The target is the transcriptional regulator CadC from Shigella flexneri.

Target sequence: MERRCFFIINDAIIFDPNKCSLSNVNTQDEINLPATAGCILAVLLESNGGAVDRNSIIDSVLERFSFDLSNNTLNQYISLLRKSFKNIGVEENVILTIPKVGFYISENITR

Starting nanobody, numbered sequentially along the chain: QVQLVESGGGLVQAGGSLRLSCGASGTIEDFYRMGWYRQASGKQRELVASILSSGKIAYADSVKGRFTISRDNAKNTVYLQMNSLKPEDTAVYYCKALKLSDDGINYYWGQGTQVTVSS

All structures and outcomes here are model predictions, and none has been checked by experiment.

The first step changes the binder's serine 101 to glutamine, which is predicted to impair binding. Ser101, in the CDR3 loop, only grazes the target's Arg4 and Phe6. The glutamine variant cannot be placed reliably on the target, and such light original contacts do not explain why. The starting design remains the running best.

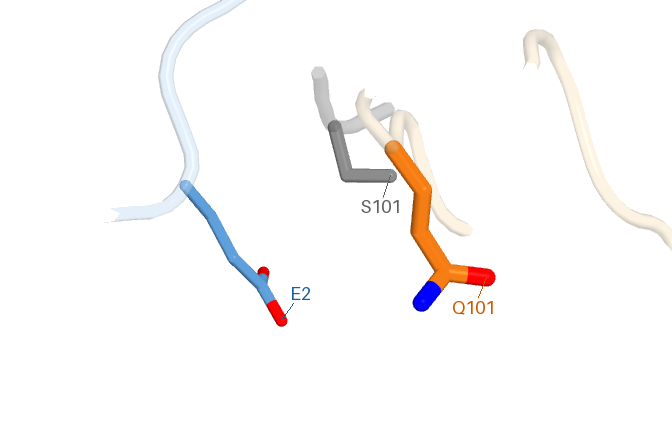
Serine 101 to glutamine near the target's Glu2, with the old side chain in gray, the new one in orange and target residues in blue. Here and below, any dashes link polar atoms that lie close in one sampled model; some don't hold up in repeat predictions, and the text doesn't count them.

Changing tyrosine 107 to arginine, also in CDR3, is predicted to destabilize the complex greatly. The tyrosine rests against the target's Gln28, whereas the variant has no dependable binding arrangement. A flexible, charged side chain may be a poor replacement for a ring against this neutral residue.

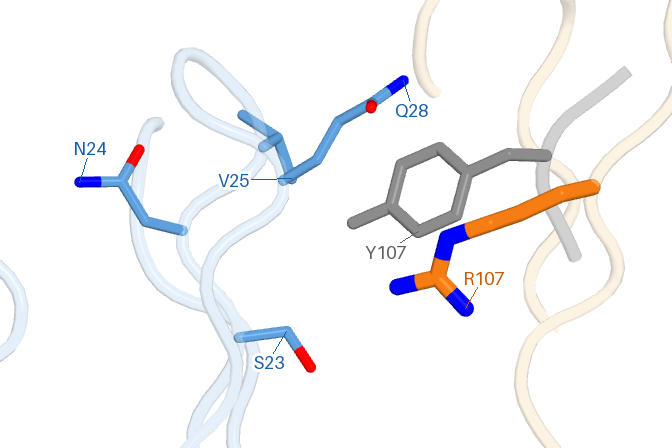
Tyrosine 107 to arginine, with the target's Ser23, Asn24, Val25 and Gln28.

With lysine 56 to tyrosine in CDR2, the nanobody is predicted to bind far more weakly. Lys56 forms a salt bridge with Asp11, in a loop of the target. Tyrosine has no positive charge to offer the aspartate, which probably helps explain why the variant finds no convincing position.

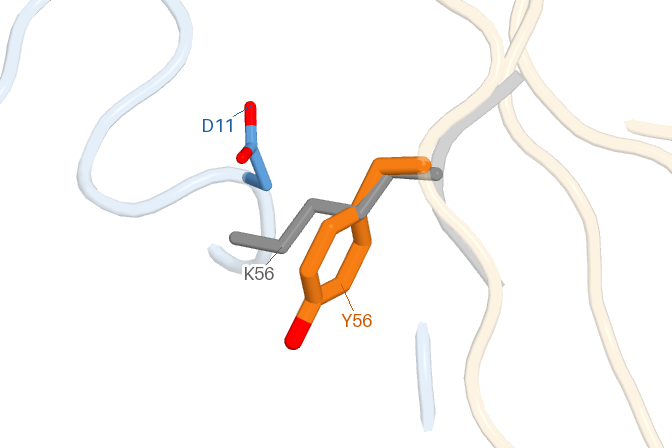
Lysine 56 to tyrosine beside the target's Asp11.

The CDR3 substitution of leucine 98 to tryptophan is predicted to diminish binding sharply. Leu98 makes a nonpolar contact with the target's Val25, while the variant's placement is uncertain. Tryptophan is also hydrophobic, so the likely difficulty is fitting its bulky double ring into this space.

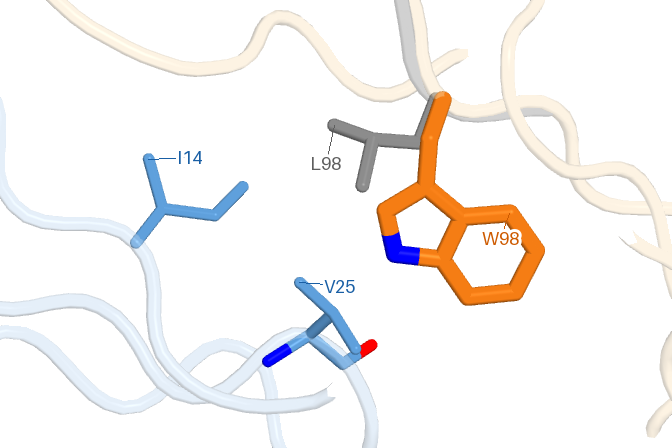
Leucine 98 to tryptophan, laid onto the earlier design's pose, with the target's Ile14 and Val25.

Next comes arginine 33 to glutamine in CDR1, which is predicted to stabilize the complex greatly. Arg33 lies against the target's Val25 and hydrogen-bonds to its backbone and to Asn26. Gln33 keeps only the bond to Asn26, and the binder's Lys96 also loses its contacts with the target's Gln28.

The contacts alone therefore do not explain the gain. One possibility is that a shorter, neutral amide satisfies Asn26 without the cost of holding a charge against uncharged residues. This variant becomes the running best, and Gln33 is carried forward.

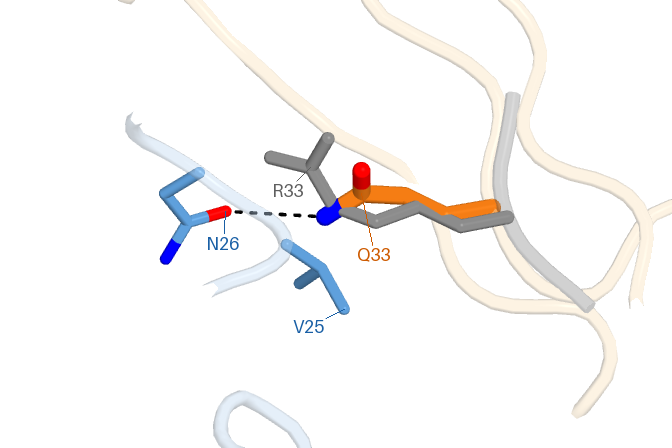
Arginine 33 to glutamine, with the target's Val25 and Asn26.

Changing asparagine 106 to histidine is predicted to leave binding about the same. Neither side chain at this CDR3 position makes lasting contact with the target. The binder's Asp102 loses a hydrogen bond to the backbone of the target's Arg4, apparently at little cost. Asn106 stays.

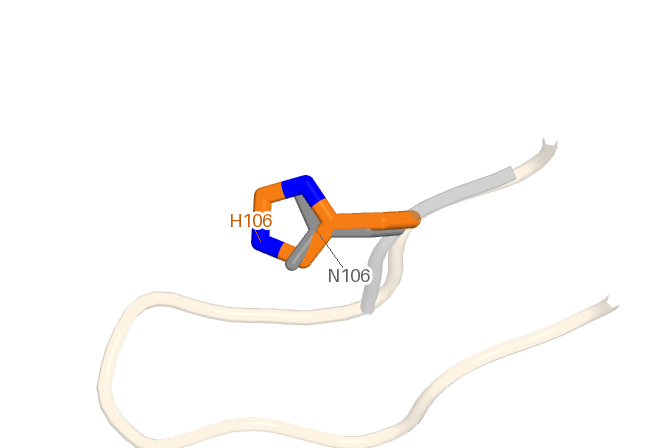
Asparagine 106 to histidine, with no target residue close enough to be drawn.

For aspartate 103 to glutamate, predicted binding is again essentially unchanged. Both CDR3 side chains merely brush the target's Arg4. The extra carbon preserves the negative charge but creates no steady salt bridge, and the substitution is not kept.

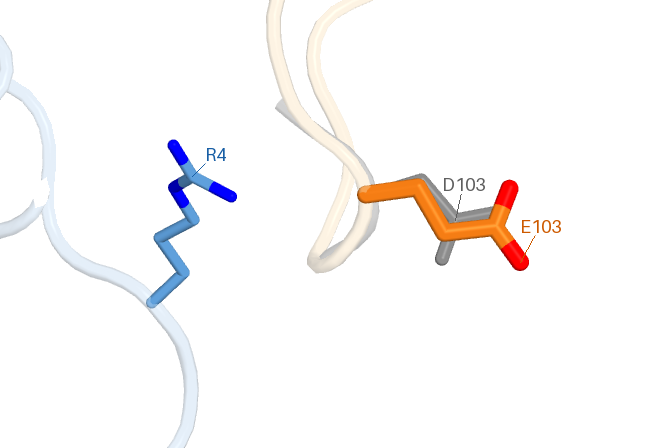
Aspartate 103 to glutamate near the target's Arg4.

In CDR2, alanine 58 to glycine has no appreciable predicted effect. Neither residue engages the target consistently, so removing the methyl group takes nothing obvious from the interface. The running best keeps its alanine.

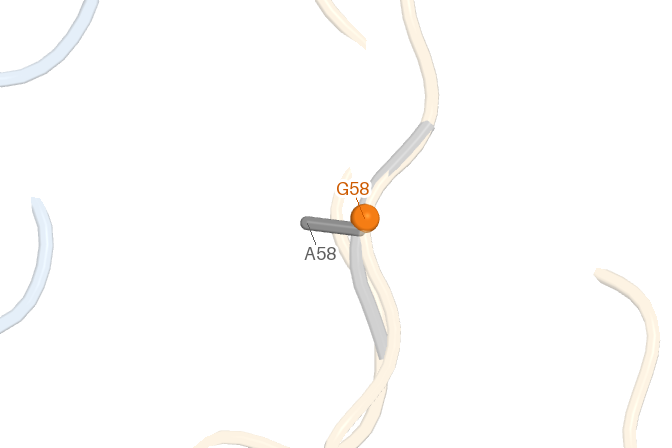
Alanine 58 to glycine, with no target residue close enough to be drawn.

Changing leucine 100 to aspartate is predicted to impair binding severely. From CDR3, Leu100 nestles against the target's Phe6 and Ile14, and the aspartate variant has no trustworthy bound position. Burying a carboxylate on these hydrophobic residues would strip away its water without supplying a polar partner, a plausible cause of the loss.

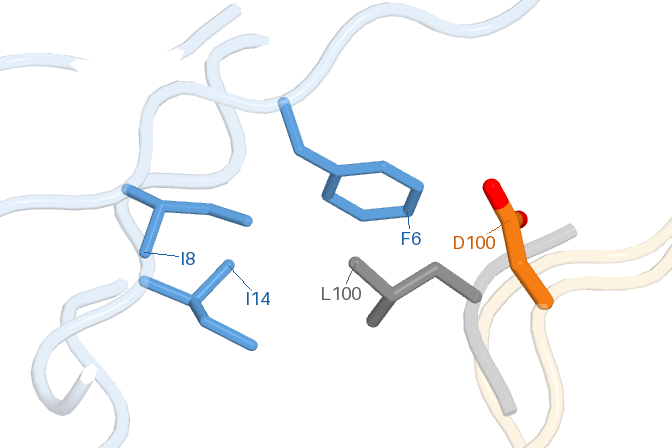
Leucine 100 to aspartate, laid onto the earlier design's pose, with the target's Phe6, Ile8 and Ile14.

A nanobody carrying isoleucine 105 to threonine is predicted to bind more weakly. Both CDR3 residues touch the target's Phe6 and Ile14. Threonine retains the branched shape, but it is smaller and brings a hydroxyl to a nonpolar surface. The same partners can evidently be reached by a less suitable side chain, and Ile105 stays.

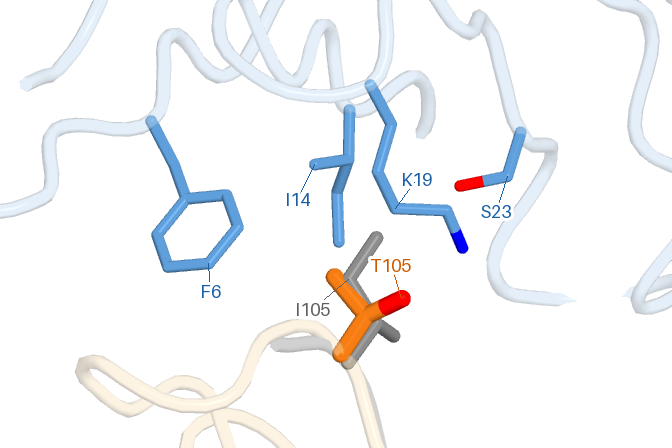
Isoleucine 105 to threonine, with the target's Phe6, Ile14, Lys19 and Ser23.

The step from tyrosine 107 to valine is predicted to make little difference to binding. In the running best, Tyr107 lies against both Val25 and Gln28 of the target, while valine reaches only Gln28. Elsewhere on the binder, Tyr32 gains contact with Val25 and Tyr37 gains a hydrogen bond to Gln28. These additions may offset the missing ring, but the tyrosine is retained.

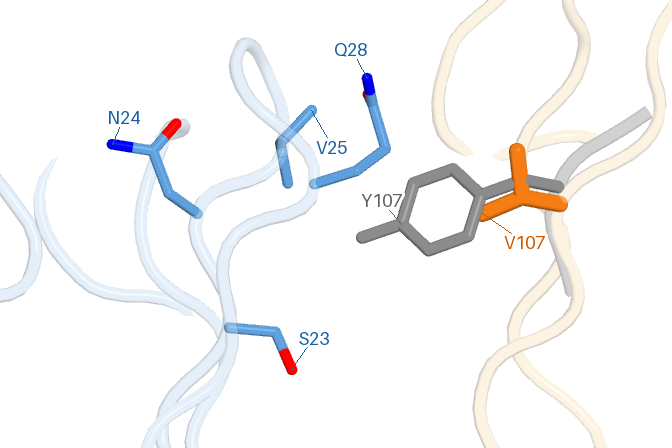
Tyrosine 107 to valine, with the target's Ser23, Asn24, Val25 and Gln28.

Changing leucine 52 to isoleucine in CDR2 leaves the predicted stability of the complex much as it was. Each isomer leans on the target's Asp11, suggesting that this contact is insensitive to where the side chain branches. Leu52 remains.

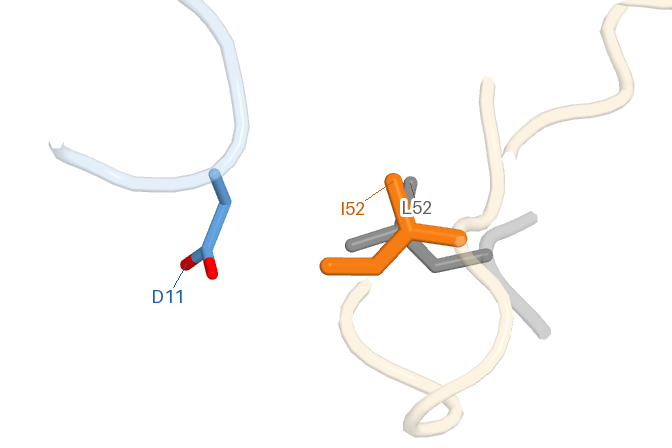
Leucine 52 to isoleucine beside the target's Asp11.

The substitution of leucine 98 to valine is predicted to boost binding. Valine keeps the contact with the target's Val25, and the surrounding interface shifts. The binder's Lys96 gains a hydrogen bond to the backbone of Asn26 and settles against Gln28, while Leu100 now also reaches Ile8. In exchange, the binder's Asp102 loses its hydrogen bonds to Arg4, and Ile105 loses touch with Phe6.

Taken with the tryptophan result, this suggests that space at position 98 is limited and that a compact side chain lets its neighbours sit better. The design with Gln33 and Val98 becomes the running best.

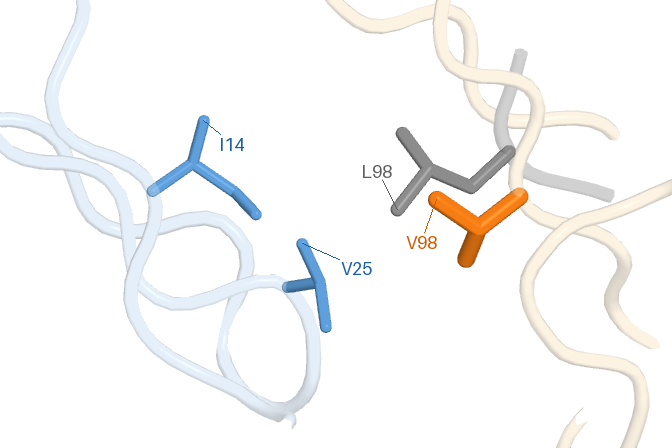
Leucine 98 to valine, with the target's Ile14 and Val25.

Changing tyrosine 107 to leucine is predicted to destabilize the complex severely. The tyrosine covers the target's Val25 and Gln28, but the leucine variant cannot be positioned with confidence. Since valine was tolerated here, neither the loss of the ring nor smaller size is a sufficient explanation. Shape may matter, as may the presence of Val98, which the earlier variant lacked.

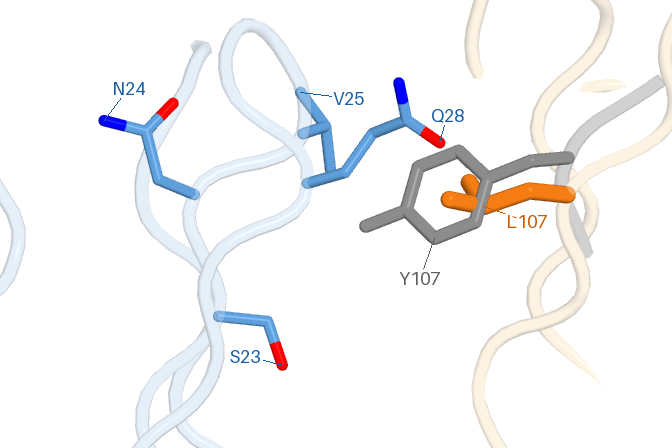
Tyrosine 107 to leucine, with the target's Ser23, Asn24, Val25 and Gln28.

With serine 53 to asparagine, the nanobody is predicted to bind about as well as the running best. This CDR2 position has no persistent target contact before or after, so the new amide gains no partner there. The serine stays.

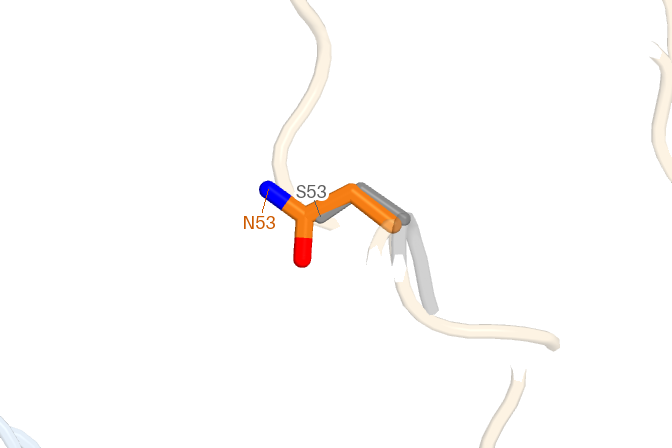
Serine 53 to asparagine, with no target residue close enough to be drawn.

Changing isoleucine 105 to valine is predicted to be roughly neutral. Both side chains meet the target's Ile14, and the backbone of the binder's Asp102 regains a hydrogen bond to Arg4. Valine is close to threonine in size, which suggests that the earlier loss came from polarity, although the two were tried in different backgrounds. Ile105 is kept.

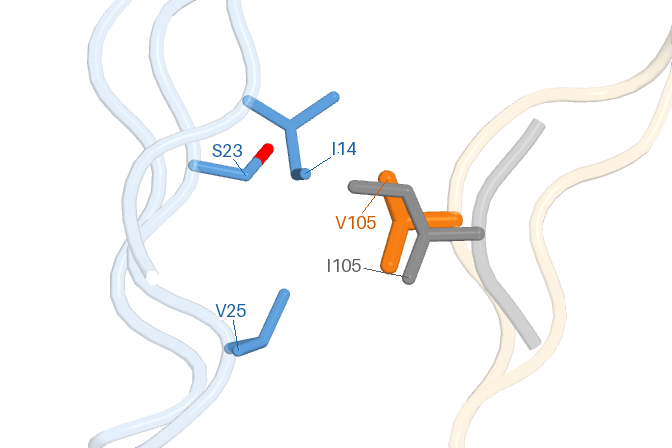
Isoleucine 105 to valine, with the target's Ile14, Ser23 and Val25.

At the same position, isoleucine 105 to arginine is predicted to diminish binding greatly. The isoleucine sits on Ile14, in a strand of the target, while the variant yields no reliable arrangement. A long, charged side chain probably suits this hydrophobic spot even less than threonine does.

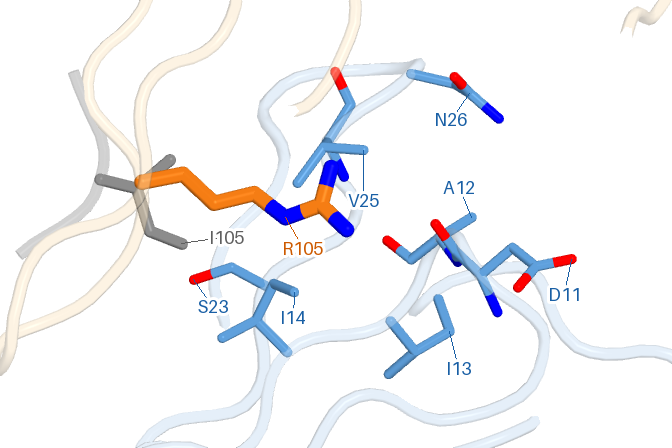
Isoleucine 105 to arginine, laid onto the earlier design's pose, with target residues including Ile14, Ser23 and Val25.

The variant with leucine 100 to asparagine is predicted to bind far more weakly. Leu100 spans the target's Phe6, Ile8 and Ile14, whereas asparagine touches Phe6 and Ile14 but misses Ile8. Because this neutral amide fares badly, as aspartate did, the problem seems to extend beyond charge to the loss of hydrophobic surface.

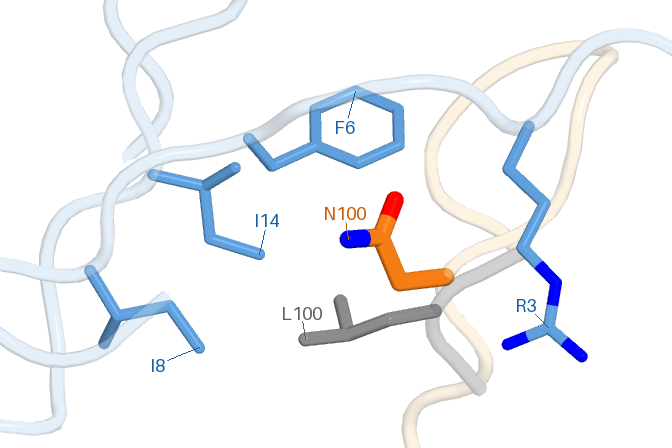
Leucine 100 to asparagine, with the target's Arg3, Phe6, Ile8 and Ile14.

Tried again, now alongside Val98, alanine 58 to glycine is predicted to leave binding essentially unaltered. Neither residue holds a steady contact with the target, and the glycine is not adopted.

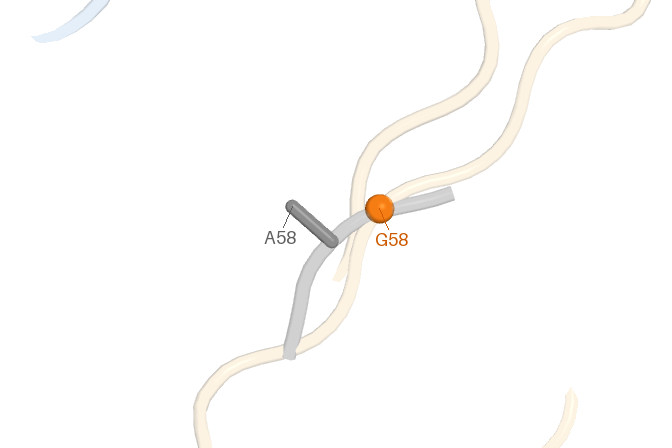
Alanine 58 to glycine in the newer background, with no target residue near enough to show.

The best design overall combines arginine 33 to glutamine with leucine 98 to valine. It is predicted to bind far more tightly than the starting nanobody, with moderate confidence in its modelled interface.

Final sequence: QVQLVESGGGLVQAGGSLRLSCGASGTIEDFYQMGWYRQASGKQRELVASILSSGKIAYADSVKGRFTISRDNAKNTVYLQMNSLKPEDTAVYYCKAVKLSDDGINYYWGQGTQVTVSS

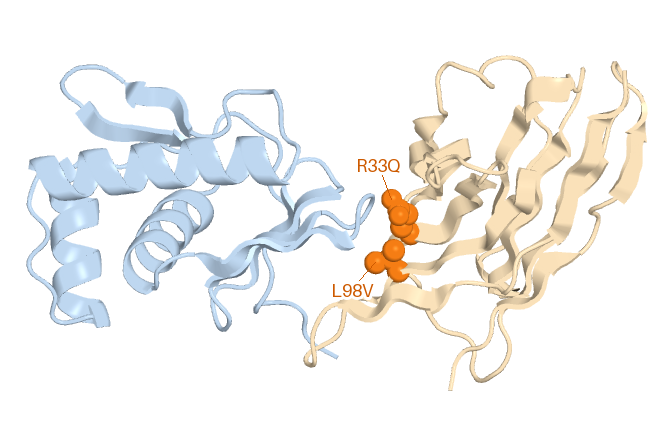
The whole final complex, with the target in pale blue, the binder in pale orange and the side chains that differ from the start as orange spheres.

Against CadC, the predictions favor nonpolar cover for the target's Phe6, Ile8 and Ile14. Binder position 100 does best with leucine among the residues tried, and position 105 accepts isoleucine or valine. Polar or charged side chains are best avoided at both. Beside the target's Val25, the preference at position 98 is for compact valine over leucine, and bulky tryptophan is strongly disfavored.

On the polar parts of the site, the predictions favor keeping the binder's Lys56 paired with the target's Asp11, with leucine or isoleucine at position 52 alongside. Facing the target's Asn26, neutral glutamine at position 33 is much preferred to arginine. The binder's Tyr32, Tyr37, Lys96 and Trp109 also make hydrogen bonds to the target in the final model, but none was substituted, so their importance is untested.

Near the target's Gln28, the predictions support tyrosine at binder position 107, with valine tolerated in the one background tried, and argue against arginine and leucine. They also favor serine over glutamine at position 101. The substitutions tried at positions 53, 58, 103 and 106, which make little or no contact with the target, offer no predicted advantage.